# Nanobody variants against a Chitinophaga outer membrane insertion C-terminal signal

The target is the outer membrane insertion C-terminal signal from Chitinophaga: MRMLTTLFLFTCIAAQAQDSTAKKLRFSLEGMIGVSFGNSLTAINVGGPHLKLKVGEQWSVGICALPSLFIHEGKPEPKLGLGFRVDYRRFVFLVPGYYLSNQSRWLWSYGIGYKFH

The starting nanobody, numbered sequentially along its chain, is: QLQLVESGGGLVQPGGSLRLSCEASGSHSGIVLTAWYRQAPGKQRELVAWILIQDVTYYADSVKGRFTISRDNAKNTVYLQMNSLRPEDTAIYYCAAYQLLPDGYGTHWGKGTPVTVSS

Structure prediction before any mutation:
Amino acid sequence: MRMLTTLFLFTCIAAQAQDSTAKKLRFSLEGMIGVSFGNSLTAINVGGPHLKLKVGEQWSVGICALPSLFIHEGKPEPKLGLGFRVDYRRFVFLVPGYYLSNQSRWLWSYGIGYKFH
Amino acid sequence: QLQLVESGGGLVQPGGSLRLSCEASGSHSGIVLTAWYRQAPGKQRELVAWILIQDVTYYADSVKGRFTISRDNAKNTVYLQMNSLRPEDTAIYYCAAYQLLPDGYGTHWGKGTPVTVSS
Repeated sequence: MRMLTTLFLFTCIAAQAQDSTAKKLRFSLEGMIGVSFGNSLTAINVGGPHLKLKVGEQWSVGICALPSLFIHEGKPEPKLGLGFRVDYRRFVFLVPGYYLSNQSRWLWSYGIGYKFH
Repeated sequence: QLQLVESGGGLVQPGGSLRLSCEASGSHSGIVLTAWYRQAPGKQRELVAWILIQDVTYYADSVKGRFTISRDNAKNTVYLQMNSLRPEDTAIYYCAAYQLLPDGYGTHWGKGTPVTVSS
């Protein structure tokens, strides 16, 4: 049930995004600060390169690269987060992933950011 | 350029106290976490404590209850108060700052301040 609902919403969002692609696709850098959380993971993020598409009046979806302070098991490390974002007004819902080279795997996190403009 | 200068190290007897200072100068905007690390001869550098920009702190288990990290924003300085010092605390203590900017991020290190705890 939840997987079918998720697939349906994804399909609807993709169709809507395709209709507005020509006008709303943007590359930009931005002023943003955010935090995200995962399994034994806290990250503090700032804005970086992103690609997003307007899908509603105040809604955008996209992908991003987020320069981050990555804290895993209490140990801080500078690391680039790569992931997905959903923008609503000045708020950004973030799903950044961080690659752990010592374990050869990605850790995913979710969080919220705030845009300064 | 961000520069970090440690001070306050020295020789102290077991049970004594020292306060280390880490002063940030130059381009110090965007520092989100300042940490103290230490490295004893022949050992790997290990995390001692850190403090976030909102004063959330972390301590390694080996120093909890004995060490306190704090910050004075007016002086751009982070302190490590070390009490009840033991011979195993002997190390070179390094300050590290994690600077987070959109076009550049990374760790900046001081040159270290030696601490010796011995009779």

All structures and changes in binding here are computed predictions, not lab measurements.

1. The first mutant makes the change Y105Q in the starting design, our initial template. Binder Y105, in CDR3, lies against target P67, P78, K79 and L80 and hydrogen bonds to the L80 backbone. Modelling Y105Q suggests poorer binding to the target. No reliable pose emerges, perhaps because flexible, polar glutamine is a poor partner for the proline rings.

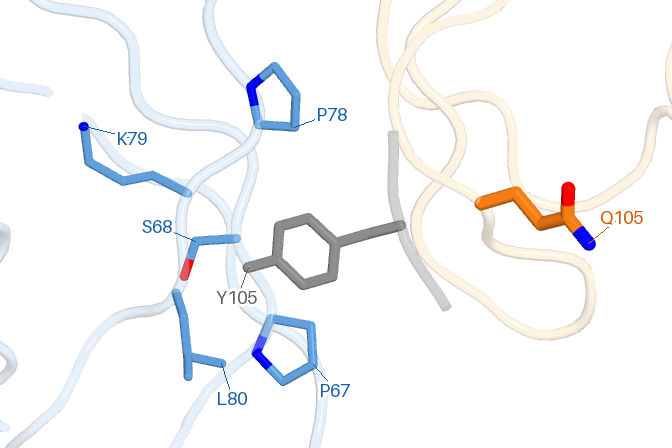
Y105Q overlaid on the template's pose, with the old side chain gray, the new one orange, and target P67, S68, P78, K79 and L80 blue. In every panel, a dashed line is a polar contact in that particular model; the text goes by what most predictions agree on, which may be fewer bonds.

2. Y98W and P102Y come together in CDR3. Binder Y98 rests on target L69, P76, E77 and P78 and hydrogen bonds to the P76 backbone, while binder P102 grazes target V46 and G47. The pair, applied to the template, yields a looser predicted binder. The complex is too uncertain to interpret, and neither change can be blamed alone.

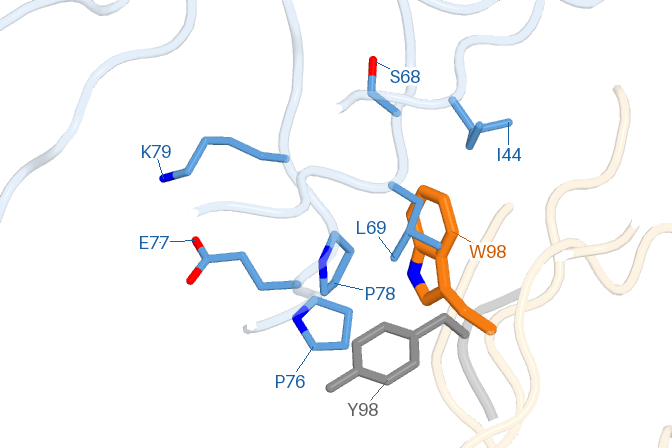
Y98W among target residues including L69, P76, E77 and P78.

3. Y98I replaces the same tyrosine, with its packing and its bond to target P76, by a branched aliphatic residue. For this mutant, the predicted strength of binding shrinks. Its contacts are unclear, but isoleucine has neither a flat ring to lay on the prolines nor a hydroxyl, which may explain the loss.

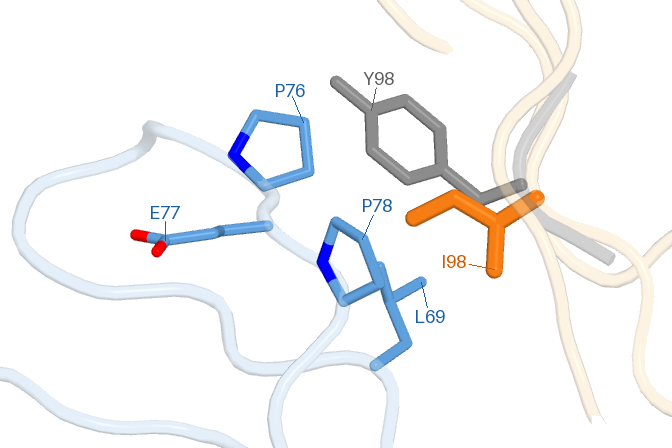
Y98I overlaid on the template's pose, beside target L69, P76, E77 and P78.

4. W50Y alters CDR2, where binder W50 touches target I71 and P76 and hydrogen bonds to the G74 backbone. The computed verdict is a loss. The mutant cannot be placed with confidence; possibly tyrosine's hydroxyl is badly positioned to stand in for tryptophan's ring NH.

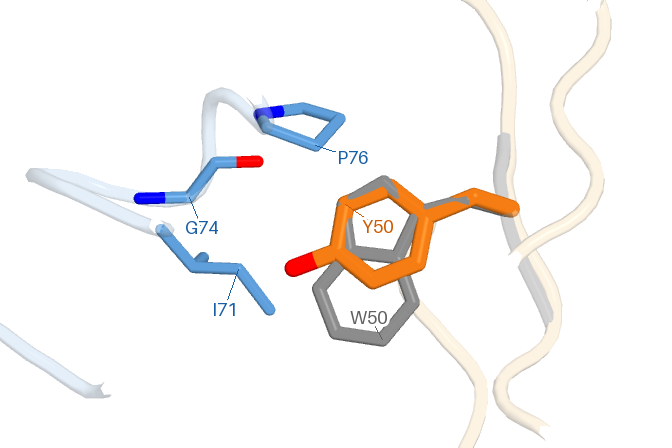
W50Y overlaid on the template's pose, beside target I71, G74 and P76.

5. Y105V returns to the binder tyrosine that spans target P67, P78, K79 and L80. If we introduce it, we see much tighter predicted binding, and this mutant becomes the template. V105 sits against target S68 and P78, without the bond to L80. Binder L100 trades target S68 for I33, and binder V32 eases off target L69. A compact nonpolar side chain may let CDR3 settle better, outweighing the lost hydrogen bond.

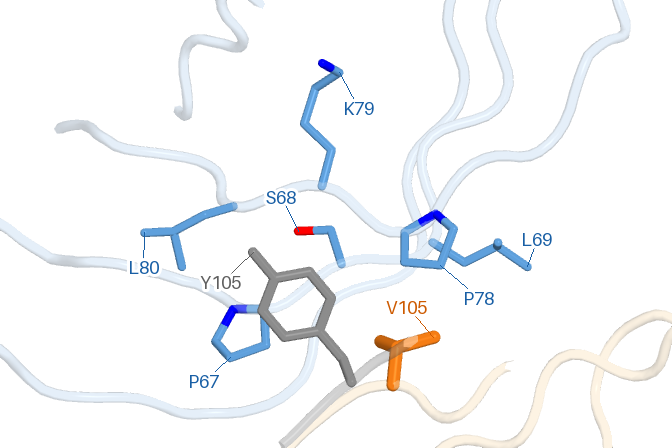
Y105V with target P67, S68, L69, P78, K79 and L80.

6. G104L and V105F enlarge neighbouring CDR3 residues. Binder G104 only brushes target V46 and P67, while V105 meets target S68 and P78. Together they yield a looser binder in the prediction. L104 still makes only glancing contact, F105 spreads over target I44, V46, P67, S68 and L69, and binder L100 loses target I33 and I44. The new ring may be taking L100's place, though the pair alone cannot show which change is responsible.

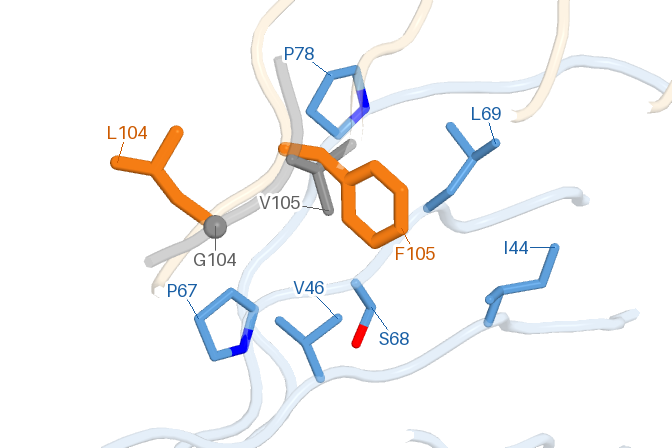
G104L and V105F with target I44, V46, P67, S68, L69 and P78.

7. L100D puts a charge in CDR3 where leucine nestles against target I33, I44 and V46. For this mutant, the expected strength of binding shrinks sharply. No dependable pose is found, probably because burying a carboxylate among hydrocarbon side chains strips it of water and offers no partner in return.

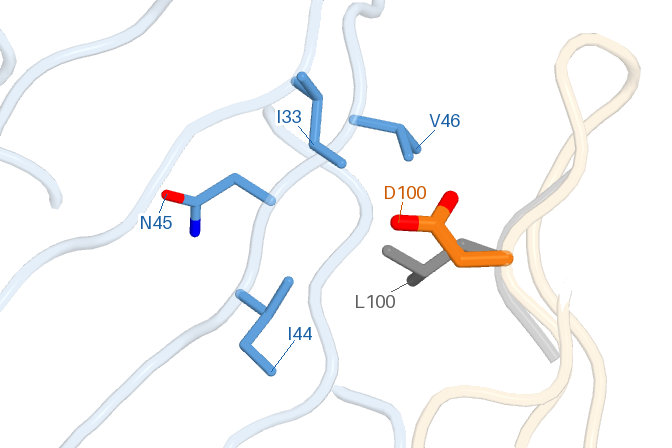
L100D overlaid on the template's pose, beside target I33, I44, N45 and V46.

8. Y98I is now tried alongside V105, in a template where binder Y98 covers target L69, P76 and P78. The predicted verdict is a large loss. The binding geometry is unresolved, but the result suggests that being hydrophobic is not enough here.

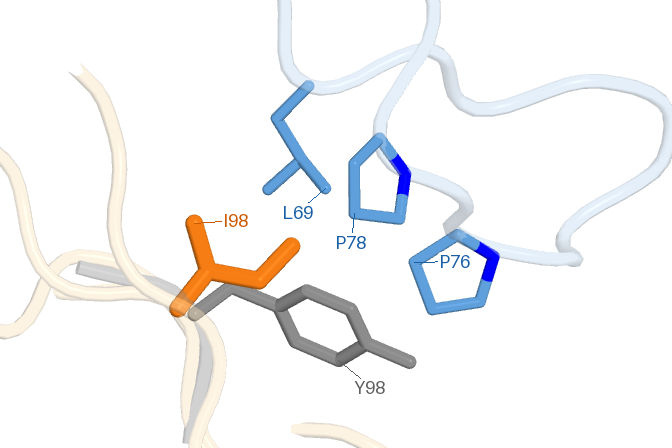
Y98I overlaid on the V105 template's pose, beside target L69, P76 and P78.

9. V32F enlarges a CDR1 valine that lightly touches target I44 and L69. If we introduce it, we see much looser modelled binding. There is no trustworthy pose to inspect, but phenylalanine may be too big: a light contact need not mean spare room.

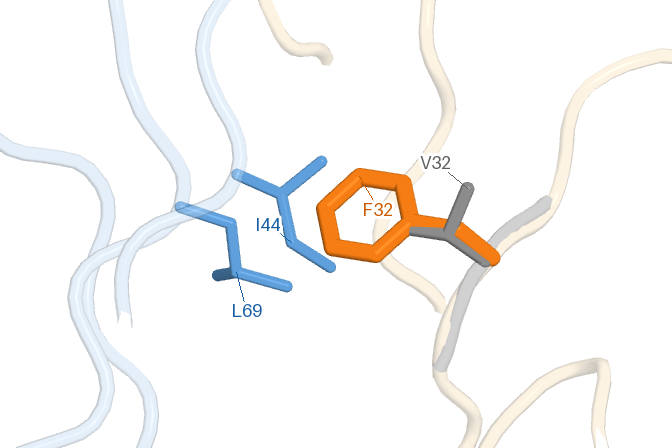
V32F overlaid on the template's pose, beside target I44 and L69.

10. G104L now comes alone, replacing the binder glycine that skims target V46 and P67. Modelling it suggests far poorer binding. L104 finds no lasting contact, and binder V105 loses target S68 and P78. Binder L100 swaps target I33 for S68, and binder V32 regains target L69. Glycine may allow a loop shape that leucine cannot adopt. Since mutant 6 fares less badly, F105 may partly compensate there.

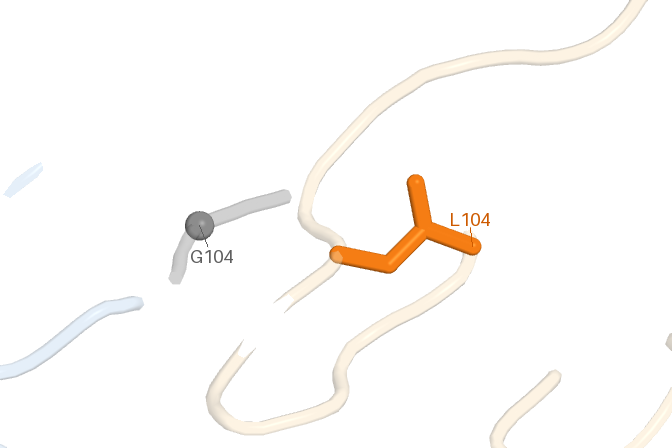
G104L, with the old binder overlaid on the new pose and no target residue near enough to draw.

11. W50H puts a smaller ring in CDR2, where binder W50 touches target P76 and hydrogen bonds to the G74 backbone. Applied to the template, it yields a tighter predicted binder and is carried forward with V105. H50 keeps both interactions, while binder L100 loses target I33. Unlike tyrosine, histidine shares tryptophan's ring NH, which may preserve the bond, but the contacts do not explain the gain itself.

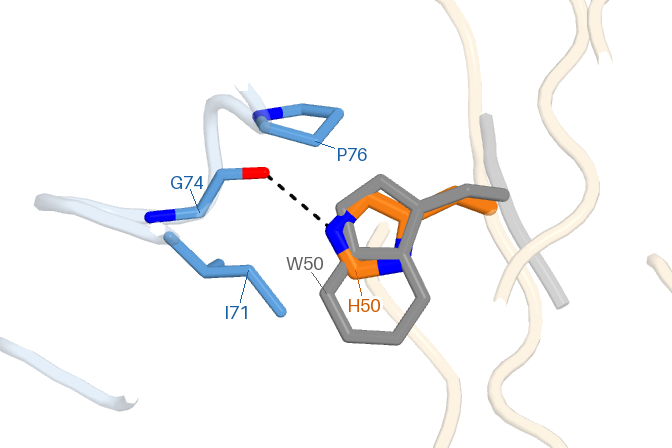
W50H with target I71, G74 and P76.

12. Y98I is tried on this new template, where binder Y98 still lies across target L69, P76 and P78. The computed strength of binding falls steeply. Again no credible pose appears, so the apparent need for tyrosine seems to hold across templates.

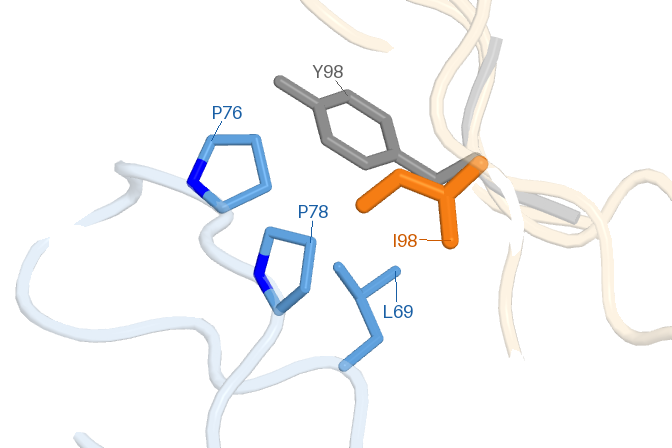
Y98I overlaid on the H50 template's pose, beside target L69, P76 and P78.

13. Y98S keeps a hydroxyl but removes the ring that meets target L69, P76 and P78. The modelled verdict is a heavy loss. The binder's placement is uncertain, and serine is probably too short and polar to cover this patch.

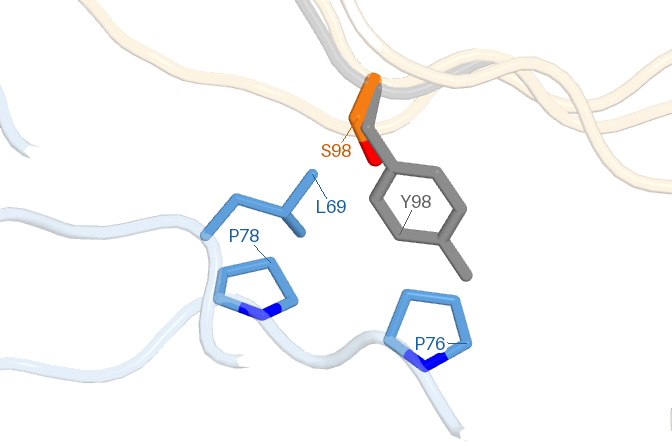
Y98S overlaid on the template's pose, beside target L69, P76 and P78.

14. Y98W, this time alone, offers a larger ring to the same target leucine and prolines. If we introduce it, we see far looser predicted binding. No convincing complex forms. Taken with isoleucine and serine, this suggests that the site selects for tyrosine's particular size and shape.

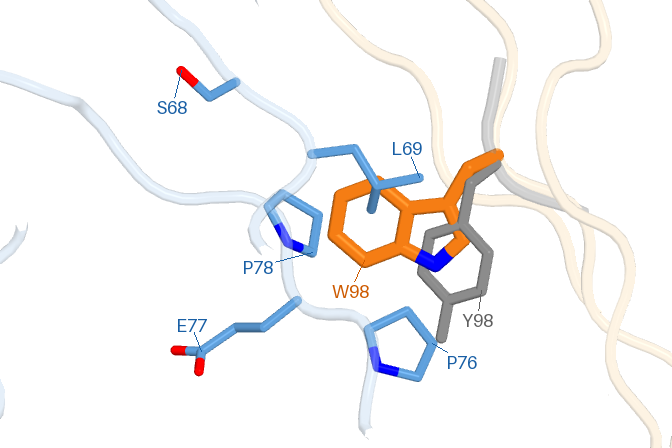
Y98W overlaid on the template's pose, beside target S68, L69, P76, E77 and P78.

15. L100V shortens the binder leucine that now rests on target I44 and V46. Modelling it suggests much poorer binding. V100 keeps target I44 but loses V46, and the pose shifts. This position apparently needs reach as well as nonpolar character.

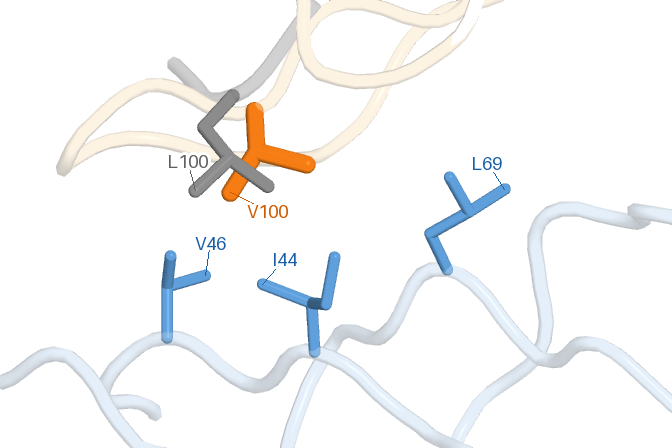
L100V with target I44, V46 and L69.

16. H28I in CDR1 is paired with D103M in CDR3. Binder H28 has no consistent target contact, and D103 just grazes target P67. The pair yields a tighter predicted binder, and both changes are kept. I28 likewise makes no stable contact, while M103 settles against target E30 and G47. Methionine may help by adding packing and removing a negative charge near E30, but neither change is tested alone.

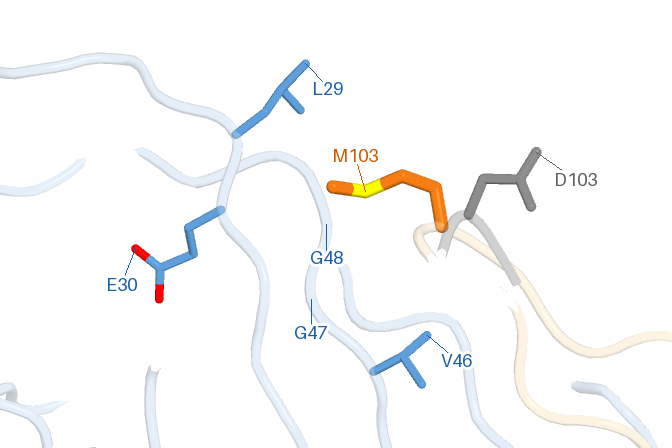
D103M with target L29, E30, V46, G47 and G48.

The best design of the series carries H28I, W50H, D103M and Y105V. It has a confidently modelled interface and is predicted to bind far better than the start.

Its sequence is: QLQLVESGGGLVQPGGSLRLSCEASGSISGIVLTAWYRQAPGKQRELVAHILIQDVTYYADSVKGRFTISRDNAKNTVYLQMNSLRPEDTAIYYCAAYQLLPMGVGTHWGKGTPVTVSS

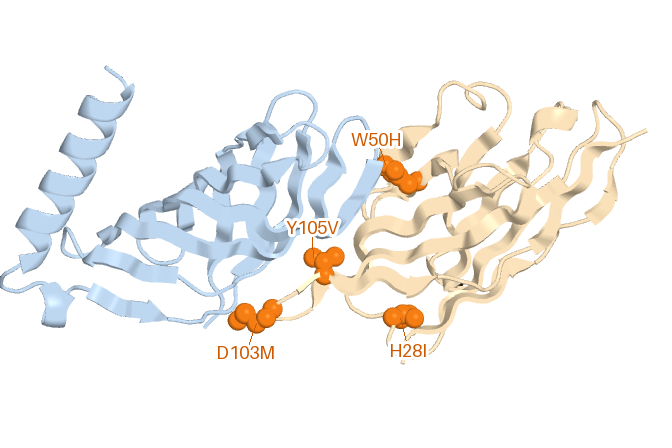
The whole final complex, with the target pale blue, the binder pale orange, and side chains that differ from the start as orange spheres.

What does this target want from a binder? The predictions favor well-fitted, mostly nonpolar packing on its strands, led by CDR3. Binder position 98 prefers tyrosine over target L69, P76 and P78, and position 100 prefers leucine, long enough to reach target I44 and V46. Compact valine suits position 105, against target S68, L69 and P78, with glycine beside it at 104. Methionine at 103 adds contact with target loop residues E30 and G47, though it is supported only together with binder I28.

Outside CDR3, the predictions favor histidine at 50, which hydrogen bonds to the target G74 backbone and touches P76, and a small valine at 32, against target I44. The final model also places binder L33 on target L69, I71 and P76, and framework L47 on target K75. Binder Y58 rests on target G74 and bonds to the E73 backbone. Positions 33, 47 and 58 are not varied, so their preferences remain open.

The predictions argue against isoleucine, serine or tryptophan at 98, aspartate or the shorter valine at 100, added bulk at 32 or 104, tyrosine at 50, and glutamine or tyrosine at 105.